Reshaping a minibinder against the copper chaperone CopZ

The surface that the binder covered lay across two helices and an adjoining loop of CopZ, a copper chaperone from Ferrimicrobium. It ran from a pair of histidines, over a stretch of small and nonpolar residues, to an acidic edge. Every structure and outcome here was computed rather than measured, so whatever is said about binding is a prediction.

The target sequence was: MMQFSVPTVSCHHCQLAIQGEVSKLPGVQSVDVDLETKTVKVEGDDLGVDELLAAIDEAGYDAKLIN

The starting binder, of 94 residues, was: SARKLRAVLKEAKLVRRIFLALYYFLKREGPRSPAYAREIYEDMMKDIDRAIAESTDPEAVAFLREMRAEVARLFEAGDYAALIRLGDRLFNPP

Predicted complex (target, then binder):
């Protein structure tokens, strides 16, 4: 599981864009967007940090990996 | 052109986010949830109007106005397939 801080995510519509773009990546099994914590949690196999950051950027958001 | 509209949408992130939300919703649901599709669409129209009002780039404004008109025409006609094709050109270029 990887987690990303997405401080600008604020609305229910935002989940659809992030979930849609991240789900295009091979190996992604689930994408959870938590609007209270501004966190995107991604579960899957063989996940790449750079690819996930690029997918969230394609959805229109800036993200940082949470260690 | 789709290339220029893609560039405008990179700068108008709020519009990009809501357009993607509408696009993915229509791909997933099709005609099954028209009330929620309209909710997203109406928020999109508001976000486009805000982006136009705040922009100092007349070329970007022209593209946003054209996109607004095309999305409105397609959505009000119920032509979800055409909206999905527009989103494909913008978010999944060849």
């Amino acid at each position: 599981m990887m987690q990303f801080s997405v401080p600008t995510v604020s609305c229910h519509h935002c989940q659809l864009a992030i979930q849609g773009e991240v789900s295009k990546l091979p190996g992604v099994q689930s994408v959870d967007v938590d609007l209270e914590t501004k966190t995107v949690k991604v579960e899957g196999d063989d996940l790449g940090v750079d690819e996930l950051l690029a997918a969230i950027d394609e959805a229109g958001y800036d993200a940082k990996l949470i260690n | 052109s789709a290339r220029k509209l893609r560039a405008v949408l990179k700068e108008a992130k709020l519009v990009r986010r809501i357009f993607l939300a509408l696009y993915y919703f229509l791909k997933r649901e099709g005609p099954r949830s028209p009330a929620y599709a309209r909710e997203i669409y109406e928020d999109m129209m508001k976000d486009i109007d805000r982006a136009i009002a705040e922009s100092t780039d007349p070329e970007a404004v022209a593209f946003l106005r054209e996109m607004r008109a095309e999305v409105a025409r397609l959505f009000e006609a119920g032509d979800y397939a055409a909206l999905i094709r527009l989103g494909d050109r913008l978010f999944n270029p060849p």

The binder's second helix lay along this surface, with K13, R16 and R17 at the acidic edge and L20, A21, Y24 and F25 against the target's first helix. Its third helix gathered around the target's H13. A script chose the mutations, and each design was built from and compared with the baseline, the best design up to that point.

Under D43E, predicted binding to the target was about the same. The aspartate, on the binder's third helix, had hydrogen-bonded to the target's H13 and rested against it. Glutamate gave up the packing but kept the hydrogen bond, so the site apparently had room for a longer acid. The starting design remained the baseline.

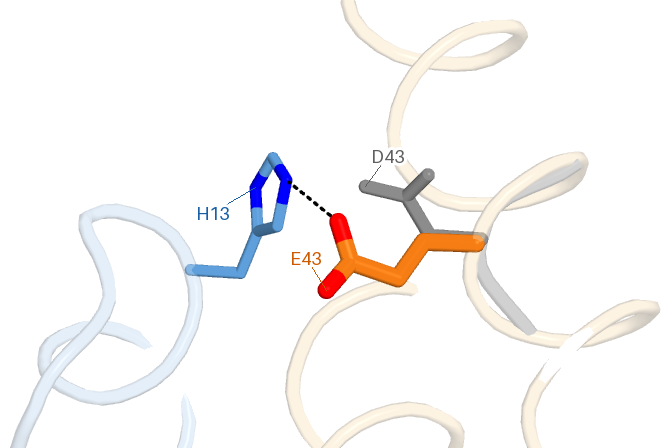
D43E is shown beside the target's H13, with the old side chain in gray, the new one in orange and the target in blue. Here and below, any dashes link polar atoms that lie close in one sampled model; a bond that most other predictions lack is treated as absent in the text.

With F25Y and F91T on the binder, predicted affinity decreased, and the pair was dropped. Tyrosine leaned on the target's L16 as phenylalanine had, although it brought a hydroxyl toward a nonpolar partner. Position 91, on the fifth helix, went from grazing the target's K24 to grazing both E21 and K24. These similar contacts did not explain the loss.

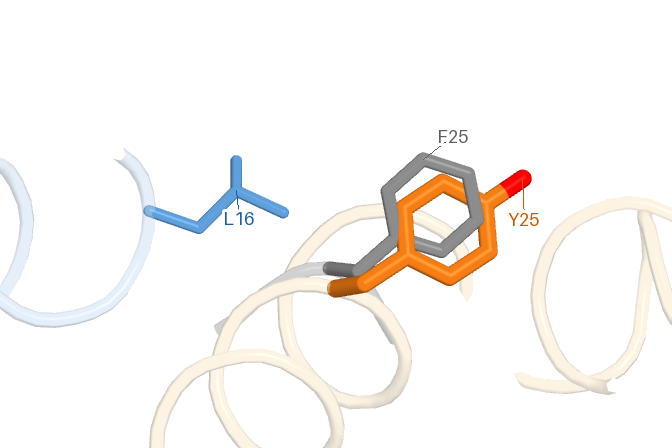
F25Y is shown with the target's L16.

According to the prediction, L20A made the binder far worse at holding the target. Leucine had lain across the target's A17 and A59, bridging two helices, and with alanine the binder could no longer be placed reliably. Such small target residues probably left a hollow that needed leucine's reach and shape. The baseline kept L20.

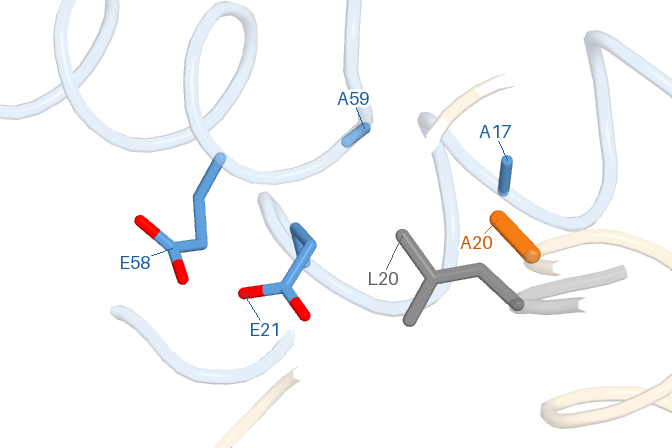
L20A is shown with the target's A17, E21, E58 and A59.

For predicted binding, R17F with L20G was severely detrimental, leaving no dependable model of the complex. Arginine had hydrogen-bonded to the backbone of the target's G60 and lain against G60 and Y61. Phenylalanine could not offer that bond, while glycine removed the leucine side chain and tends to loosen helices. Either might have sufficed, and neither was kept.

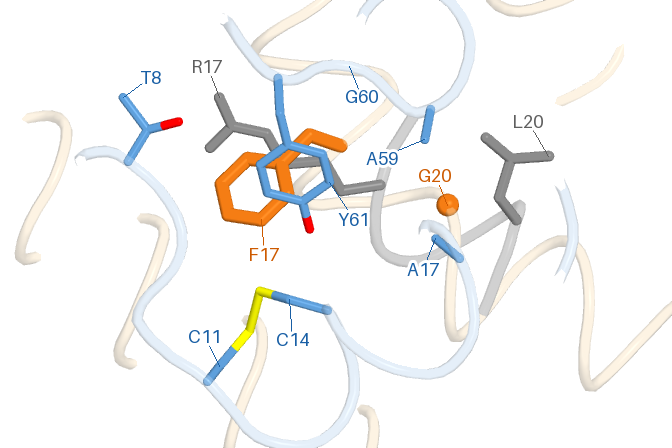
R17F and L20G are shown with target residues including A17, A59, G60 and Y61.

The next design carried L20I and R28Y. It was predicted to be much the weaker binder, with an uncertain position on the target, and was discarded. The binder's R28 had only brushed the target's L16. Isoleucine matches leucine in size but branches closer to the backbone, so it may have fitted poorly over the target's A17 and A59, though the tyrosine could also have contributed.

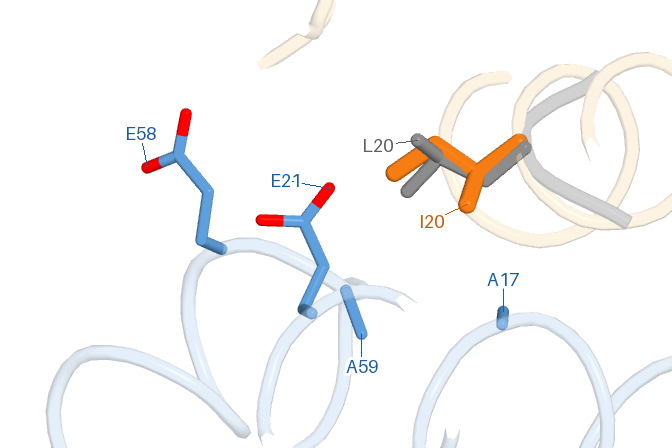
L20I is shown with the target's A17, E21, E58 and A59.

It seemed from the prediction that Y24F with R28H was highly unfavorable to binding. The binder's Y24 had covered the target's G20 and E21 and hydrogen-bonded to E21. Phenylalanine retained the ring without the hydroxyl, a plausible reason that no convincing complex emerged, although the histidine at the rim was not tested separately. The baseline stood.

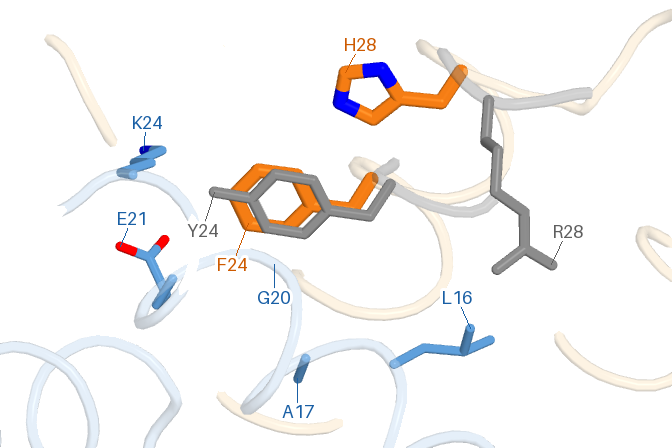
Y24F and R28H are shown with the target's L16, A17, G20, E21 and K24.

Under A21S and Y24F, predicted binding was far worse, and the binder again lacked a well-defined position. Its A21 had nestled against the target's H13 and L16, where a serine hydroxyl might have been buried without a partner. Because the tyrosine's hydroxyl was missing too, the loss could not be assigned to serine. Both mutations were set aside.

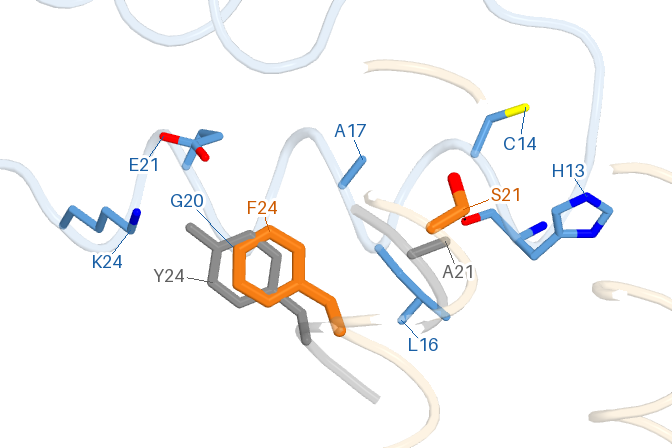
A21S and Y24F are shown with target residues including H13, L16, G20 and E21.

With L74A and R89E, predicted affinity roughly matched the baseline, which stayed in place. These positions, on the binder's fourth and fifth helices, had no lasting contact with the target before or after. A backbone hydrogen bond appeared between the binder's F91 and the target's K24, without evident benefit.

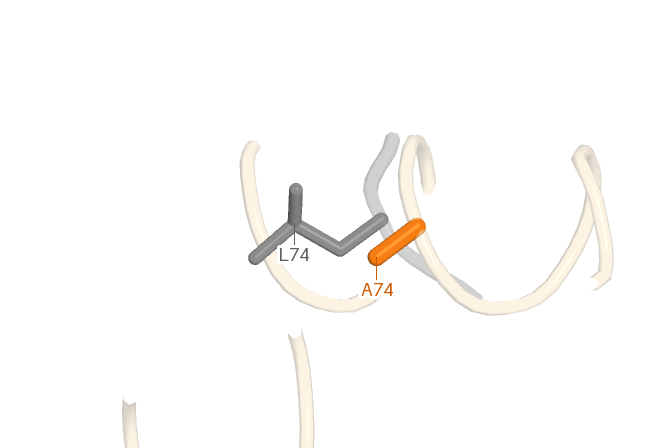
L74A is shown with no target residue near enough to draw.

According to the prediction, L20F with A21V made the binder much worse at holding the target, and the pair was rejected. Both mutations added bulk at the center, where leucine had met the target's A17 and A59 and alanine its H13 and L16. No trustworthy arrangement was found, perhaps because the larger side chains held the helices apart.

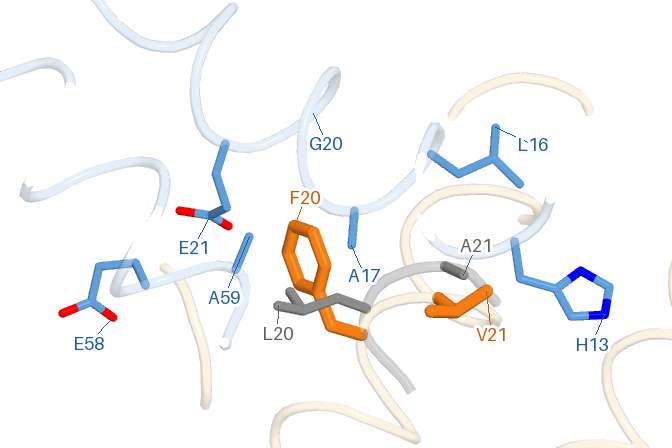
L20F and A21V, laid onto the earlier design's pose, are shown with target residues including H13, L16, A17 and A59.

For predicted binding, R17E alone was severely detrimental, with no reliable placement of the binder, and it was not retained. Glutamate could not replace arginine as a hydrogen-bond donor to the backbone of the target's G60. It also brought negative charge toward an edge already bearing the target's E58 and D62. Both effects likely worked against it.

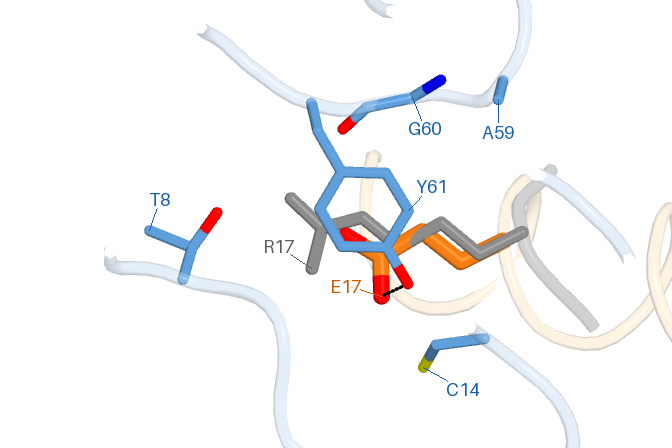
R17E is shown with the target's T8, C14, A59, G60 and Y61.

The following design combined R17Q and F63L. It was predicted to be the stronger binder and became the baseline. Glutamine preserved the hydrogen bond to the target's G60 backbone and the packing on G60 and Y61, suggesting that a donor mattered more here than a positive charge. Position 63, on the binder's fourth helix, made no regular contact with either side chain. Elsewhere, the binder's K10 gained a salt bridge to the target's E58. The credit could not be divided between the mutations.

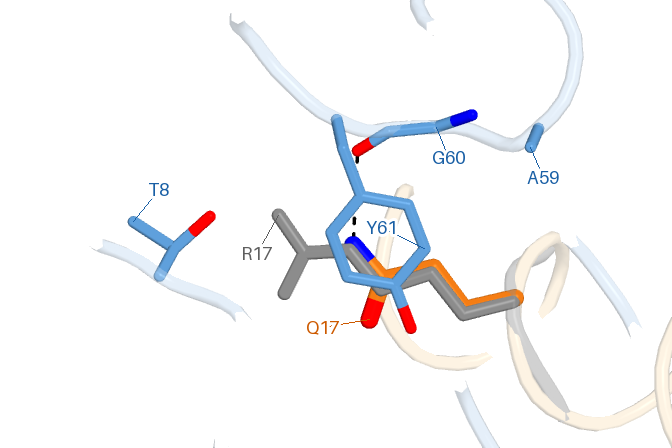
R17Q is shown with the target's T8, A59, G60 and Y61.

It seemed that A21V with I40E, placed in this baseline, was highly unfavorable to predicted binding. Alanine had fitted against the target's H13 and L16, and the third helix's I40 against H13. Valine may have crowded that spot, while glutamate put a charge where a nonpolar side chain had supported the ring. The modelled complex became unreliable, and neither was kept.

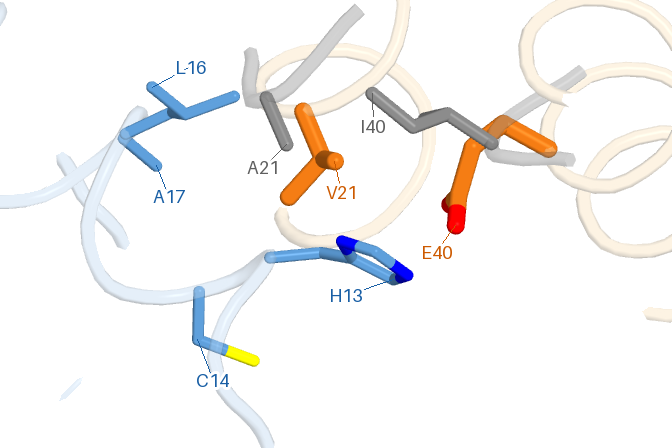
A21V and I40E are shown with the target's H13, C14, L16 and A17.

Under L20W, predicted binding was far worse, so leucine stayed. In this baseline it touched the target's A17, E21 and A59, whereas tryptophan gave no credible binding arrangement. Since shrinking and enlarging this residue had each been costly in isolation, the site appeared to need a close match in shape.

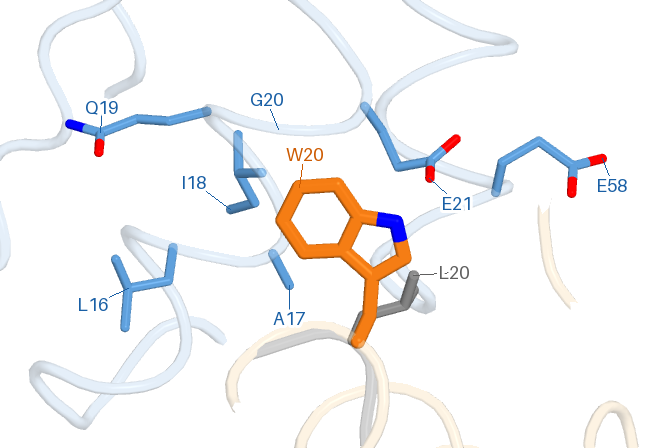
L20W, laid onto the earlier design's pose, is shown with target residues including A17, G20, E21 and E58.

With K13P and Y36F, predicted affinity fell sharply, and the design was dropped. The binder's K13 had only skimmed the target's G60 and D62 in this baseline, and proline skimmed G60 alone, but a proline can also distort a helix. On the third helix, tyrosine's packing against the target's H12 and H13 gave way to phenylalanine's faint contact with those and L16. Either change could have been responsible.

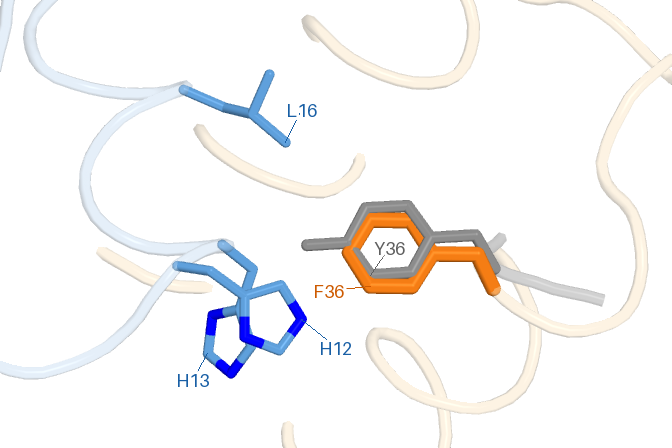
Y36F is shown with the target's H12, H13 and L16.

According to the prediction, L14G made the binder no better or worse at holding the target. Although position 14 belonged to the main binding helix, neither leucine nor glycine consistently reached the target, which probably explained the tolerance. The baseline was unchanged.

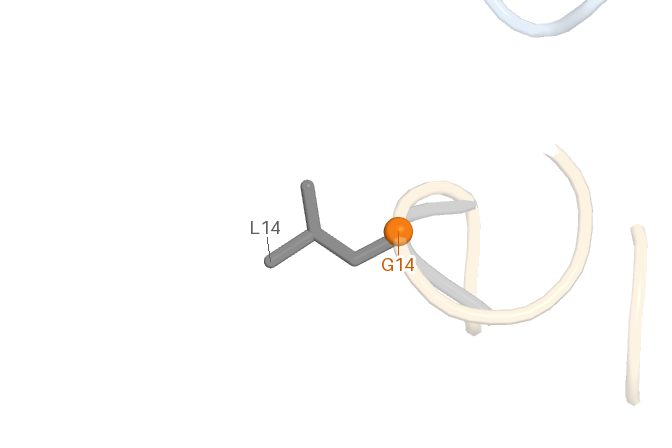
L14G is shown with no target residue within drawing range.

For predicted binding, K13L with E39L was severely detrimental, and both were discarded. Lysine had lightly touched the target's G60 and D62, and the third helix's glutamate its H12 and H13. Swapping charges for leucines may have suited these polar margins poorly, but such slight contacts did not readily explain why the binder's position became uncertain.

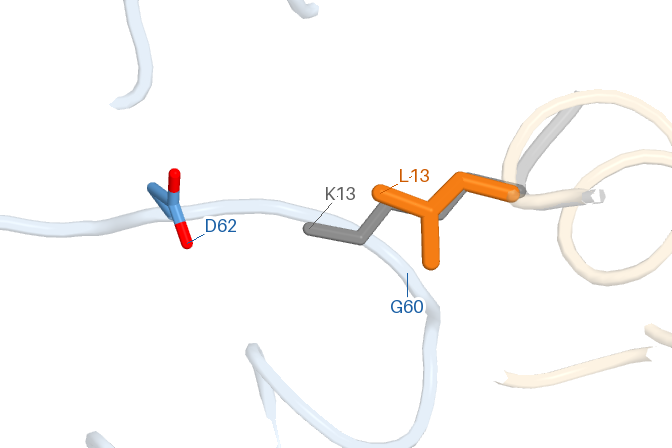
K13L is shown with the target's G60 and D62.

A design with L20K and Y24L was then built. It was predicted to be a far weaker binder, with no assured placement, and went no further. Lysine brought a charge to the hollow over the target's A17 and A59, while leucine lacked the ring and hydroxyl that had met the target's G20 and E21. Their separate costs were unknown.

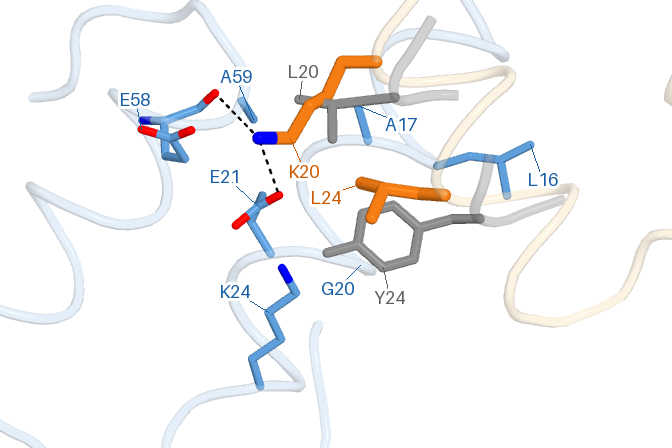
L20K and Y24L are shown with target residues including A17, G20, E21 and A59.

It seemed that I18T with D43E was favorable to predicted binding, and this design became the baseline. On the second helix, isoleucine had pressed against the target's H13, which the smaller threonine only grazed. Position 43 exchanged its hydrogen bond to H13 for packing. Threonine may have made room for the longer acid, which had been neutral alone in the starting design, but I18T was never tested by itself.

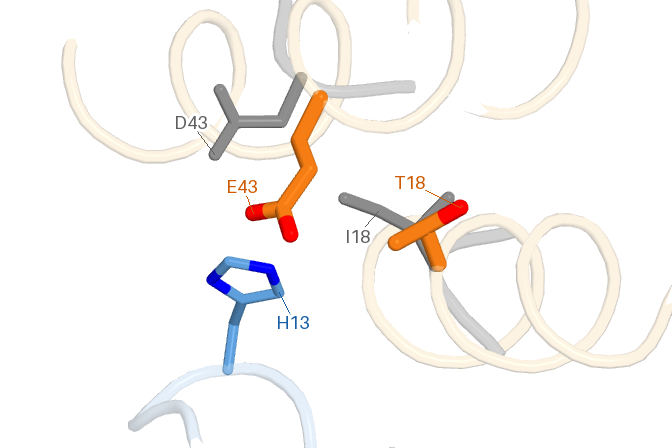
I18T and D43E are shown with the target's H13.

Under F25L, predicted binding was better, and the mutation was carried forward. Leucine sat against the target's L16 as phenylalanine had, and the binder's Y36 now packed there too. The smaller side chain may have let that tyrosine close in, a reading consistent with the earlier loss when the bulkier F25Y accompanied F91T.

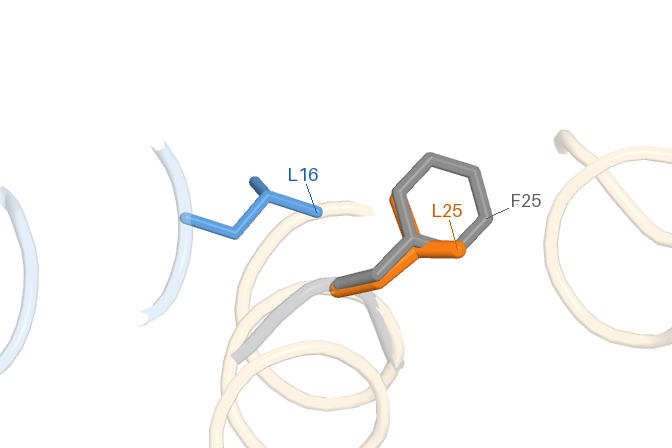
F25L is shown with the target's L16.

That design was the best overall. It carried R17Q, I18T, F25L, D43E and F63L, had a confidently modelled interface, and was predicted to bind far better than the start.

Its sequence was: SARKLRAVLKEAKLVRQTFLALYYLLKREGPRSPAYAREIYEEMMKDIDRAIAESTDPEAVALLREMRAEVARLFEAGDYAALIRLGDRLFNPP

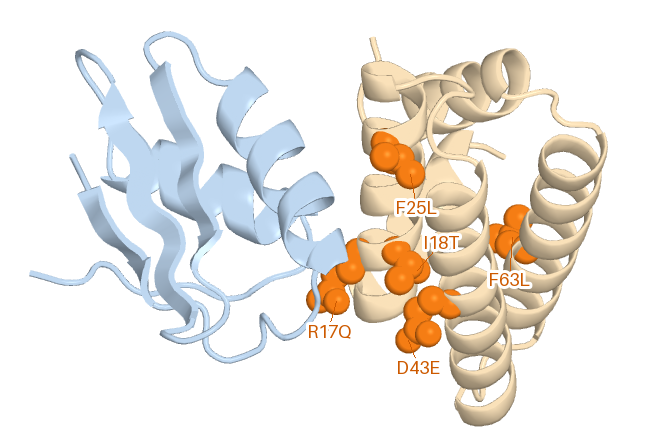
The final complex is shown with the target in pale blue, the binder in pale orange and the side chains that differ from the start as orange spheres.

What the predictions favored on this target was a closely fitted center with polar contacts around it. The clearest preferences were leucine at binder position 20, over the target's A17, E21 and A59, and leucine rather than phenylalanine at 25, against the target's L16. Position 17 appeared to need a hydrogen-bond donor for the target's G60 backbone, with glutamine serving in the best design.

Evidence from paired mutations also favored a small alanine at binder position 21, tyrosine at 24 to bond with the target's E21, and Y36 and I40 against the target's histidines. T18 and E43 were favored together. At the margins, the binder's K13 and R16 met the target's D62 and E58, while its F91 backbone and N92 bonded to the target's K24. The predictions argued against resizing L20 or putting an acid at 17 and, less certainly, against crowding A21, removing either tyrosine's hydroxyl or replacing K13 with proline or leucine.